The target is the type IV secretion protein Rhs from Enterobacterales: MDGNKQSAPAIKEGSLRLITLGEIAMAKRVFGNSIAYNRVWIHCDSYLPFGMQNPDYAMTPNGELWFREKMYRPDFSSITVRTEMKWIFIHELGHVWQHQTGQWVRLRGTFSWAANYTYDLDKKIN

The starting binder is a nanobody, numbered sequentially along its chain: QVQLVESGGGLVQAGGSLRLSCVVSGSISSNYLMGWYRQAPGKQRELVAAIKSSGSTSYVDSVKGRFTISKDNAKKTVYLQMNSLKPEDTADYFCNLRSYGWDYNEVWGQGTQVTVSS

This is the structural model for those sequences.
């Protein structure tokens, strides 16, 4: 294990929060009201036992988002959060949508196009 | 095989207090989320408070400062202390357990009614 890089997050792993109002606003540009946003949990923690969730990968296995400390942001809609991280967040919400609605096959086609469009637009503006 | 049994509901006057209990029977994973949800007639079930295995808690704004979620690991019990109760707190209150890891599982209790009279 390489101990030379230290994370200095404001929030320790084991933390729990609901999706923020800013995150909802950002998500609505893609998903509208198709997600029950008041039920979206965001964990700063490893989903896998013994901390085995790779710090570079988010997981959304049961309609809840799991970010390790490295990827976690208190509010992904913040202007200080890079567009790539916003795209990752929106991608994981696609899995929340799949879980809540049971629409497995259509998600990859429908939201992938919309997420790519949003990402490209953000890159042009920024 | 995991079951949740709520207790502690009842009729109380506005400004009063109640403590709800949720006893877990069966095995609980080391990584879990327990919570209290409520549902008033004609409304969707909504989160009230949640507590993670880590001890981290979350509350909806309408109950912050009035309700406290806590747990007793030895008794496998989660509590909701409800103070300064208002008529709008009237609802069925449900305990929920989400167990994470290899064998994800979600369990609901059958609910306990809280009625707050003015």
């Amino acid at each position: 294990m390489d101990g030379n890089k230290q994370s200095a997050p404001a929030i320790k792993e084991g933390s729990l929060r609901l999706i923020t109002l800013g995150e909802i606003a950002m998500a609505k540009r893609v998903f509208g009201n198709s997600i029950a946003y008041n039920r979206v949990w965001i964990h700063c923690d490893s989903y896998l036992p013994f901390g085995m969730q790779n710090p570079d990968y988010a997981m959304t296995p049961n309609g809840e988002l799991w970010f390790r400390e490295k990827m976690y942001r208190p509010d992904f809609s913040s202007i200080t959060v890079r567009t790539e991280m916003k795209w990752i967040f929106i991608h994981e919400l696609g899995h929340v949508w799949q879980h809540q609605t049971g629409q497995w096959v259509r998600l990859r086609g429908t939201f992938s196009w919309a997420a790519n469009y949003t990402y490209d637009l953000d890159k042009k503006i920024n | 095989q995991v079951q949740l049994v709520e207790s502690g509901g009842g009729l109380v006057q506005a400004g009063g207090s109640l403590r709800l209990s949720c006893v877990v029977s069966g095995s609980i994973s080391s990584n879990y989320l327990m919570g209290w949800y409520r549902q008033a007639p004609g409304k969707q079930r909504e989160l009230v408070a949640a507590i993670k295995s880590s001890g981290s808690t979350s509350y909806v704004d309408s109950v912050k400062g009035r309700f406290t979620i806590s747990k007793d690991n030895a008794k496998k019990t989660v509590y909701l202390q409800m103070n300064s109760l208002k008529p709008e707190d009237t609802a069925d209150y449900f305990c929920n357990l989400r167990s994470y890891g290899w064998d994800y599982n979600e369990v609901w209790g059958q609910g306990t009614q809280v009625t707050v009279s003015s």

Every structure and binding outcome here is a computed prediction, not a measurement.

The binder's Ser54 hydrogen-bonds to the backbone of target Gly14, while its Tyr100, in CDR3, lies against target His43, Tyr47 and Trp66 and hydrogen-bonds to Glu64. Would S54R with Y100K hurt how this binder sticks to the target?

Result: Yes, it is predicted to hurt badly, and the mutant finds no reliable pose. Lysine could pair with target Glu64, but probably cannot replace a ring among aromatic neighbours. The starting design remains the template.

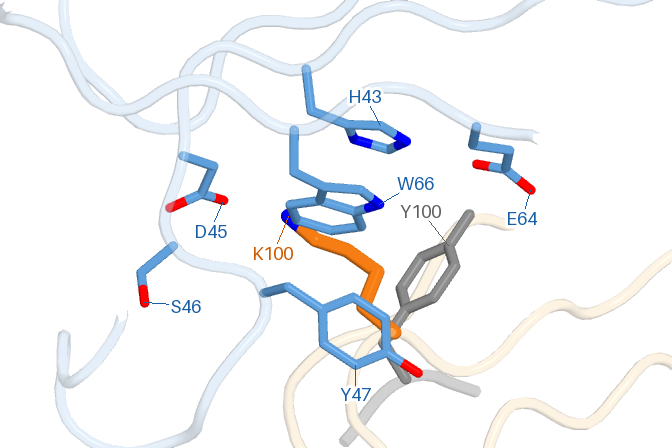
Y100K is overlaid on the template's pose, with the old side chain gray, the new one orange, and target residues including His43, Tyr47 and Glu64 blue. The close-ups each come from a single predicted structure, whose polar contacts are dashed; some don't hold up in repeat predictions, and the text doesn't count them.

The binder's Leu33, in CDR1, touches target Leu16 and Trp41, and its Tyr104 rests on target Asn62. Is it weaker or stronger with L33F and Y104E?

Result: Much weaker, by prediction, with no clear docking position. Phenylalanine may crowd the hydrophobic patch, or glutamate may lose the tyrosine's packing.

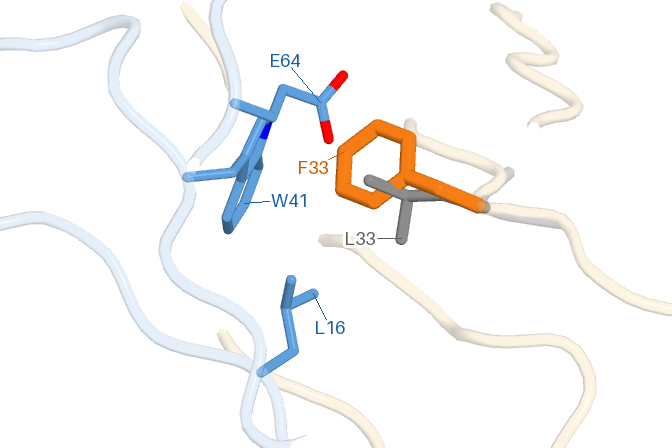
L33F is overlaid on the template's pose beside target Leu16, Trp41 and Glu64.

What is the net effect on binding when those same positions receive L33N and Y104M?

Result: A large predicted loss, again without dependable contacts. Polar asparagine plausibly suits the greasy patch poorly, although the missing tyrosine could also explain it.

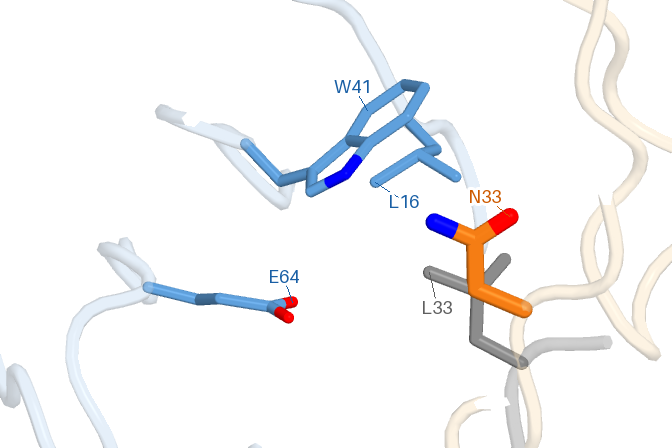
L33N is shown with target Leu16, Trp41 and Glu64.

The binder's Leu33 and Ser58 both touch target Trp41, its Arg98 forms a salt bridge with target Glu64, and its Gly101 backbone hydrogen-bonds to target Tyr47. Would L33G, S58G, R98F and G101S hurt binding?

Result: Yes, they are expected to hurt, and the pose becomes uncertain. Glycines offer little packing and phenylalanine cannot form a salt bridge, so several causes are plausible.

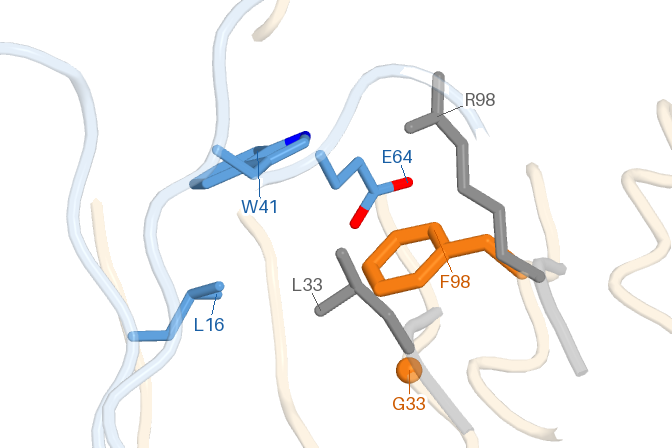
R98F and L33G are overlaid on the template's pose near target Leu16, Trp41 and Glu64.

In the binder's CDR2, Ser56 grazes target Gly14, Ser15 and Leu16, and Ser58 meets target Trp41. Its Gly101 and Tyr104 contact target Tyr47 and Asn62, respectively. Weaker or stronger: the binder with S56N, S58N, G101P and Y104G?

Result: Far weaker in the model, which cannot place it reliably. Proline restricts the backbone and removes its amide hydrogen, possibly disrupting CDR3.

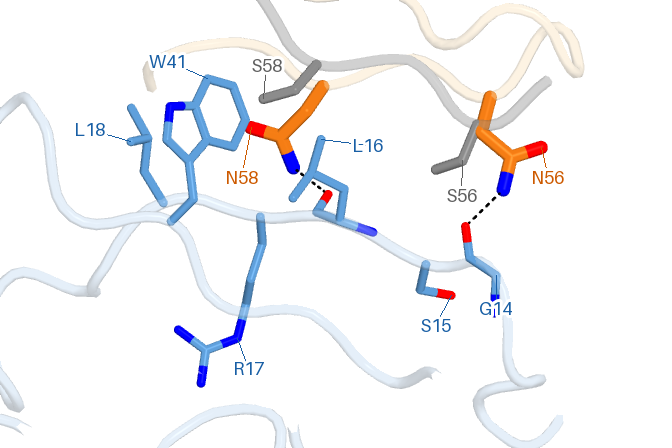
S58N and S56N are shown along target Gly14 to Leu18 and Trp41.

The binder's Leu33 and Ala50 sit against target Trp41, its Arg98 pairs with target Glu64, and its Tyr104 touches target Asn62. What is the net effect of L33V, A50V, R98D and Y104Q?

Result: A steep loss in computed binding, with no settled pose. Repulsion between the new aspartate and target Glu64 is a reasonable suspect, but no substitution is tested alone.

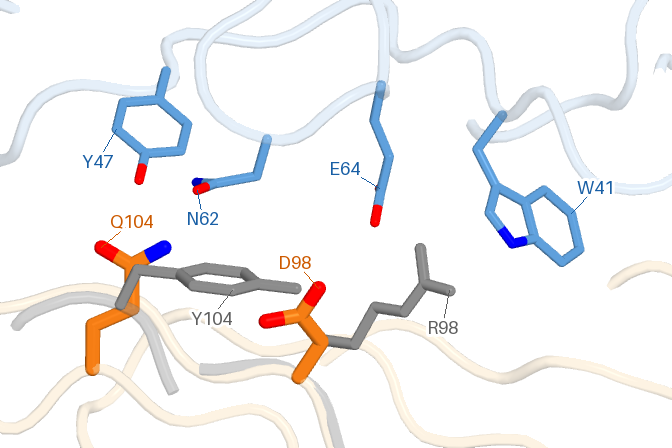
Y104Q and R98D are overlaid on the template's pose near target Trp41, Tyr47, Asn62 and Glu64.

The binder's Ser58 touches target Trp41, whereas its Ser29, Ser99 and Asp103 make no lasting contact. Would S29F, S58L, S99E and D103G hurt binding?

Result: No, they are predicted to help, and this mutant becomes the template. Binder Leu58 now lies along target Leu16, Arg17 and Leu18. The binder's Phe29 and Glu99 make no consistent contact, and its Gly103 only brushes target Tyr47. Elsewhere, binder Asn31 gains a hydrogen bond to the target's Ser46 backbone, binder Gly101 bonds backbone to backbone with target Tyr47, and binder Trp102 reaches target Phe50. Leucine probably buries more hydrophobic surface, and glycine may let CDR3 settle, but their contributions cannot be separated.

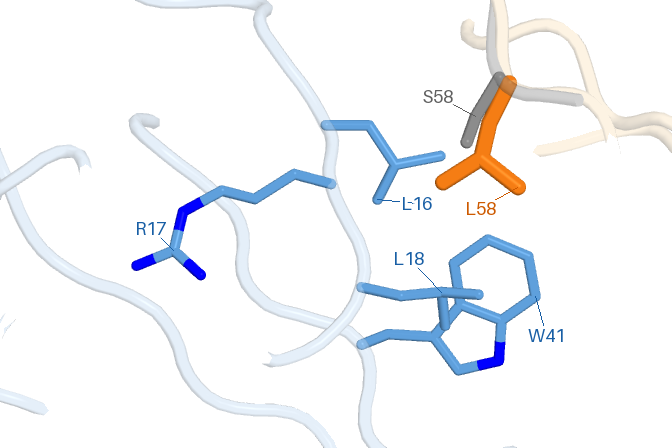
S58L is shown with target Leu16, Arg17, Leu18 and Trp41.

The new template's Leu58 covers target Leu16 to Leu18, and its Gly101 bonds to target Tyr47. Is it weaker or stronger with L58E and G101S?

Result: Predicted binding is much weaker, and no trustworthy pose emerges. A charge beside the target's leucines is probably costly, and serine may restrict the loop.

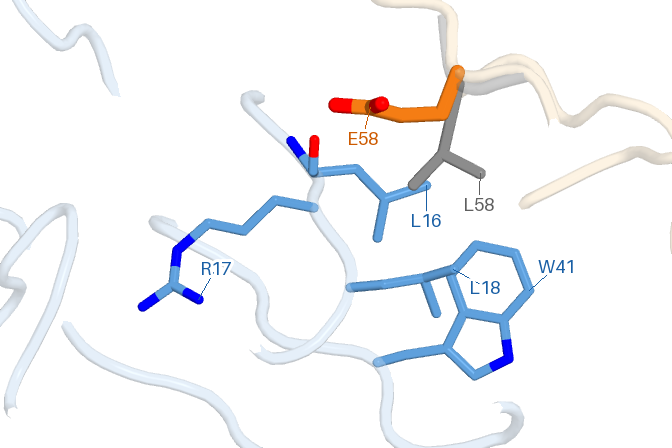
L58E is overlaid on the template's pose beside target Leu16, Arg17 and Leu18.

Binder Tyr100 nestles among target His43, Tyr47, Glu64 and Trp66, while binder Gly103 skims that same Tyr47. What is the net effect of Y100T with G103E?

Result: A large modelled loss, leaving the contacts unresolved. Threonine is probably too short to fill the ring's place.

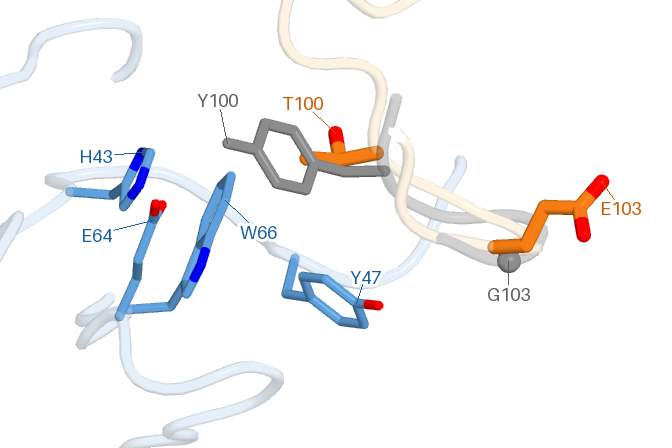
Y100T and G103E are shown with target His43, Tyr47, Glu64 and Trp66.

The binder's Ser54 and Gly101 bond to the target backbone, its Leu58 meets the target's leucines, and its Tyr100 bonds to target Glu64. Would S54N, L58M, Y100F and G101R hurt binding?

Result: Yes, severely, according to a prediction that yields no firm pose. Phenylalanine keeps the ring but lacks the hydroxyl, and arginine may not fit where glycine does.

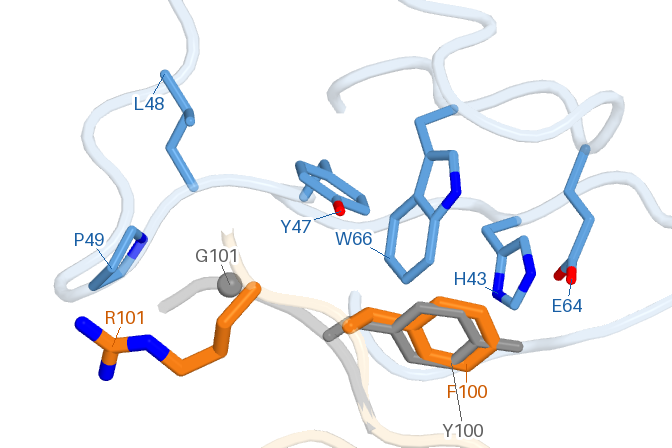
Y100F and G101R are overlaid on the template's pose near target His43, Tyr47, Pro49 and Glu64.

Binder Lys52 touches target Gly14 and Leu16, hydrogen-bonds to His43 and forms a salt bridge with Asp45. Binder Tyr100 bonds to target Glu64. Weaker or stronger: the binder with K52T and Y100F?

Result: Far weaker, as computed, with its placement in doubt. Both substitutions remove a partner for a target carboxylate, suggesting that at least one of these polar links matters.

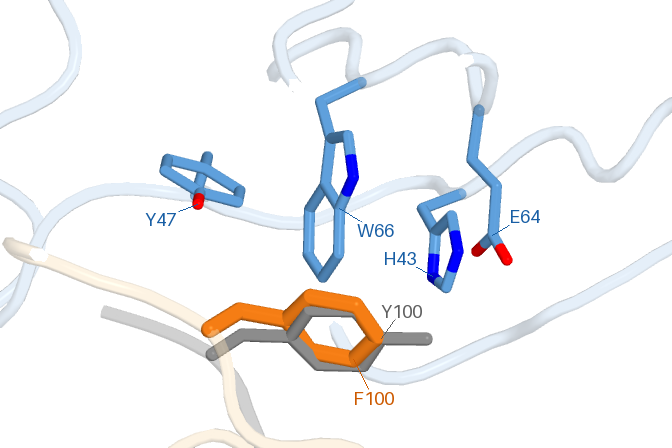
Y100F is shown with target His43, Tyr47, Glu64 and Trp66.

Binder Ala50 rests on target Trp41, and binder Tyr100 fills the aromatic site. What is the net effect of A50V with Y100S?

Result: A heavy predicted loss, without a convincing pose. Serine likely leaves the aromatic site empty, and valine may crowd the target's tryptophan.

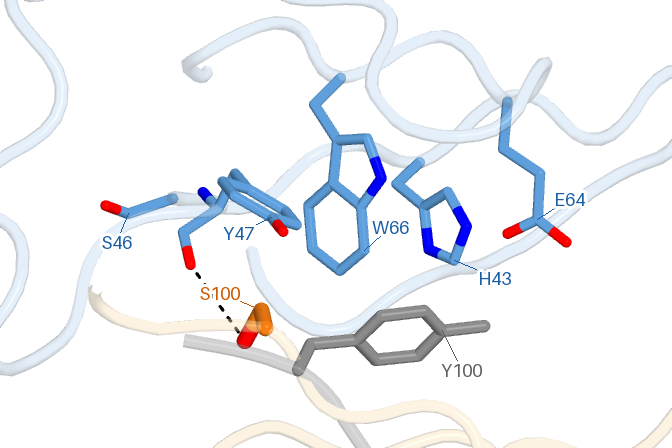
Y100S is shown with target His43, Ser46, Tyr47, Glu64 and Trp66.

With binder Ala50 against target Trp41 and binder Arg98 paired with target Glu64, would A50S and R98I hurt binding?

Result: Yes, they are expected to hurt greatly, and docking becomes unreliable. As with phenylalanine and aspartate at position 98, losing the positive charge may be responsible.

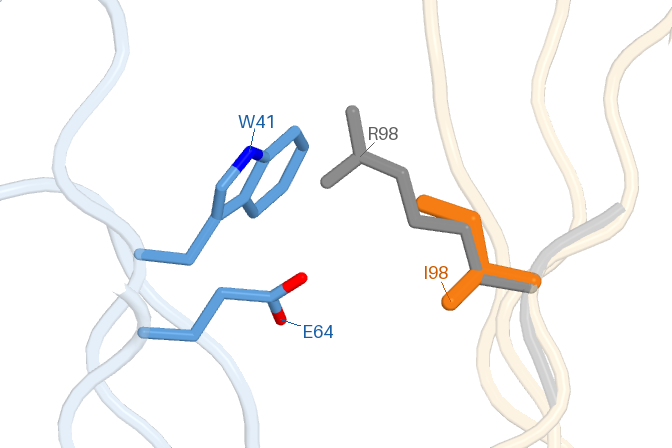
R98I is overlaid on the template's pose beside target Trp41 and Glu64.

The binder's Asn31 bonds to target Ser46, its Lys52 pairs with target Asp45, its Trp102 covers target Pro49 and Phe50, and its Gly103 grazes target Tyr47. Is it weaker or stronger with N31T, K52R, W102P and G103Q?

Result: Much weaker in the prediction, with no well-defined interface. Arginine keeps the charge but changes its geometry, while proline removes an aromatic face and may bend CDR3.

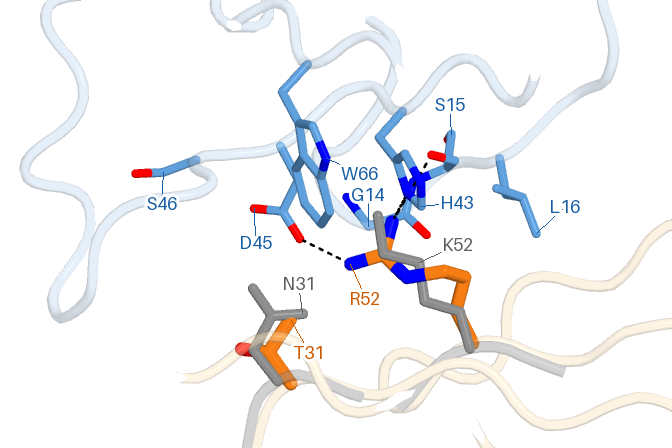
K52R and N31T are shown near target Gly14, His43, Asp45 and Ser46.

Binder Ser56 now touches target Ser15 and bonds to the target's Leu16 backbone. The binder's Leu33, Tyr100 and Gly101 still meet target Trp41, Glu64 and Tyr47, respectively. What is the net effect of L33S, S56W, Y100D and G101S?

Result: A large computed loss, with no credible pose. Aspartate may repel target Glu64, and tryptophan may be too bulky so near the target backbone.

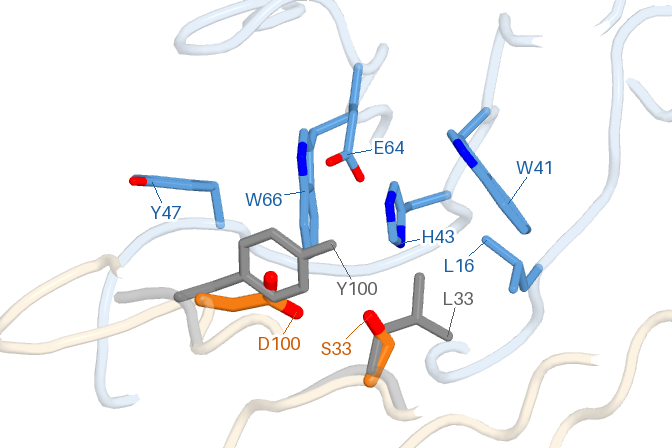
Y100D and L33S are overlaid on the template's pose near target Leu16, Trp41, Tyr47 and Glu64.

Binder Leu33 contacts target Leu16 and Trp41, and binder Trp102 contacts target Pro49 and Phe50. Would L33V with W102Y hurt binding?

Result: No, they are predicted to help greatly, and this mutant becomes the template. Binder Val33 keeps the same partners, while binder Tyr102 retains target Pro49 but loses Phe50. The contacts do not explain the gain, though smaller side chains of similar character may fit more comfortably. The earlier loss involving L33V therefore probably reflects its companion substitutions or the different template.

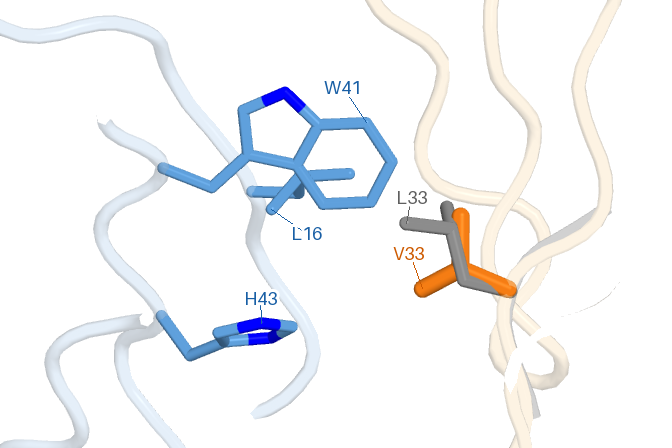
L33V is shown with target Leu16, Trp41 and His43.

Binder Gly101 now only brushes target Tyr47 and Pro49, and binder Tyr102 leans on that proline. Weaker or stronger: the binder with G101S and Y102H?

Result: Far weaker, by prediction, with no secure pose. Histidine may pack less well on proline. Every mutant replacing Gly101 fares worse, hinting at a backbone role, although each carries other substitutions.

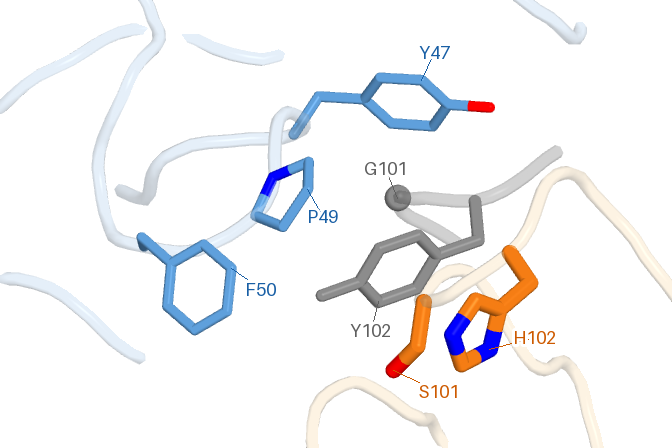
G101S and Y102H are shown with target Tyr47, Pro49 and Phe50.

The best design carries S29F, L33V, S58L, S99E, W102Y and D103G: QVQLVESGGGLVQAGGSLRLSCVVSGSIFSNYVMGWYRQAPGKQRELVAAIKSSGSTLYVDSVKGRFTISKDNAKKTVYLQMNSLKPEDTADYFCNLREYGYGYNEVWGQGTQVTVSS

It is predicted to bind far better than the starting nanobody, with moderate confidence in the modelled interface.

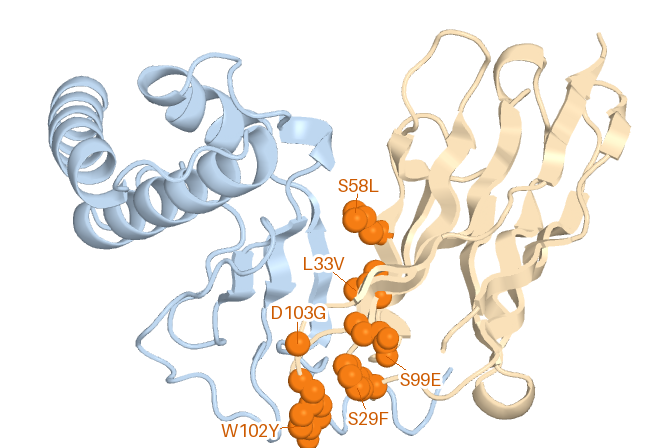
The final complex shows the target in pale blue and the binder in pale orange, with side chains that differ from the start as orange spheres.

The predictions favor a binder that covers target Leu16, Leu18 and Trp41 with modest hydrophobic side chains: Val33, Leu47, Ala50 and Leu58. They favor positive binder residues, Lys52 and Arg98, opposite target Asp45 and Glu64, and a tyrosine at 100 that supplies both a ring and a hydrogen bond. The binder's small polar Asn31, Ser54 and Ser56 bond to the target backbone, while its CDR3 keeps Gly101 and lays Tyr102 and Tyr104 on target Pro49 and Asn62. Because substitutions always come in groups, individual preferences remain inferences, but the predictions argue against polar residues at 33, a negative charge at 58, losing either salt bridge, and replacing Tyr100 or Gly101.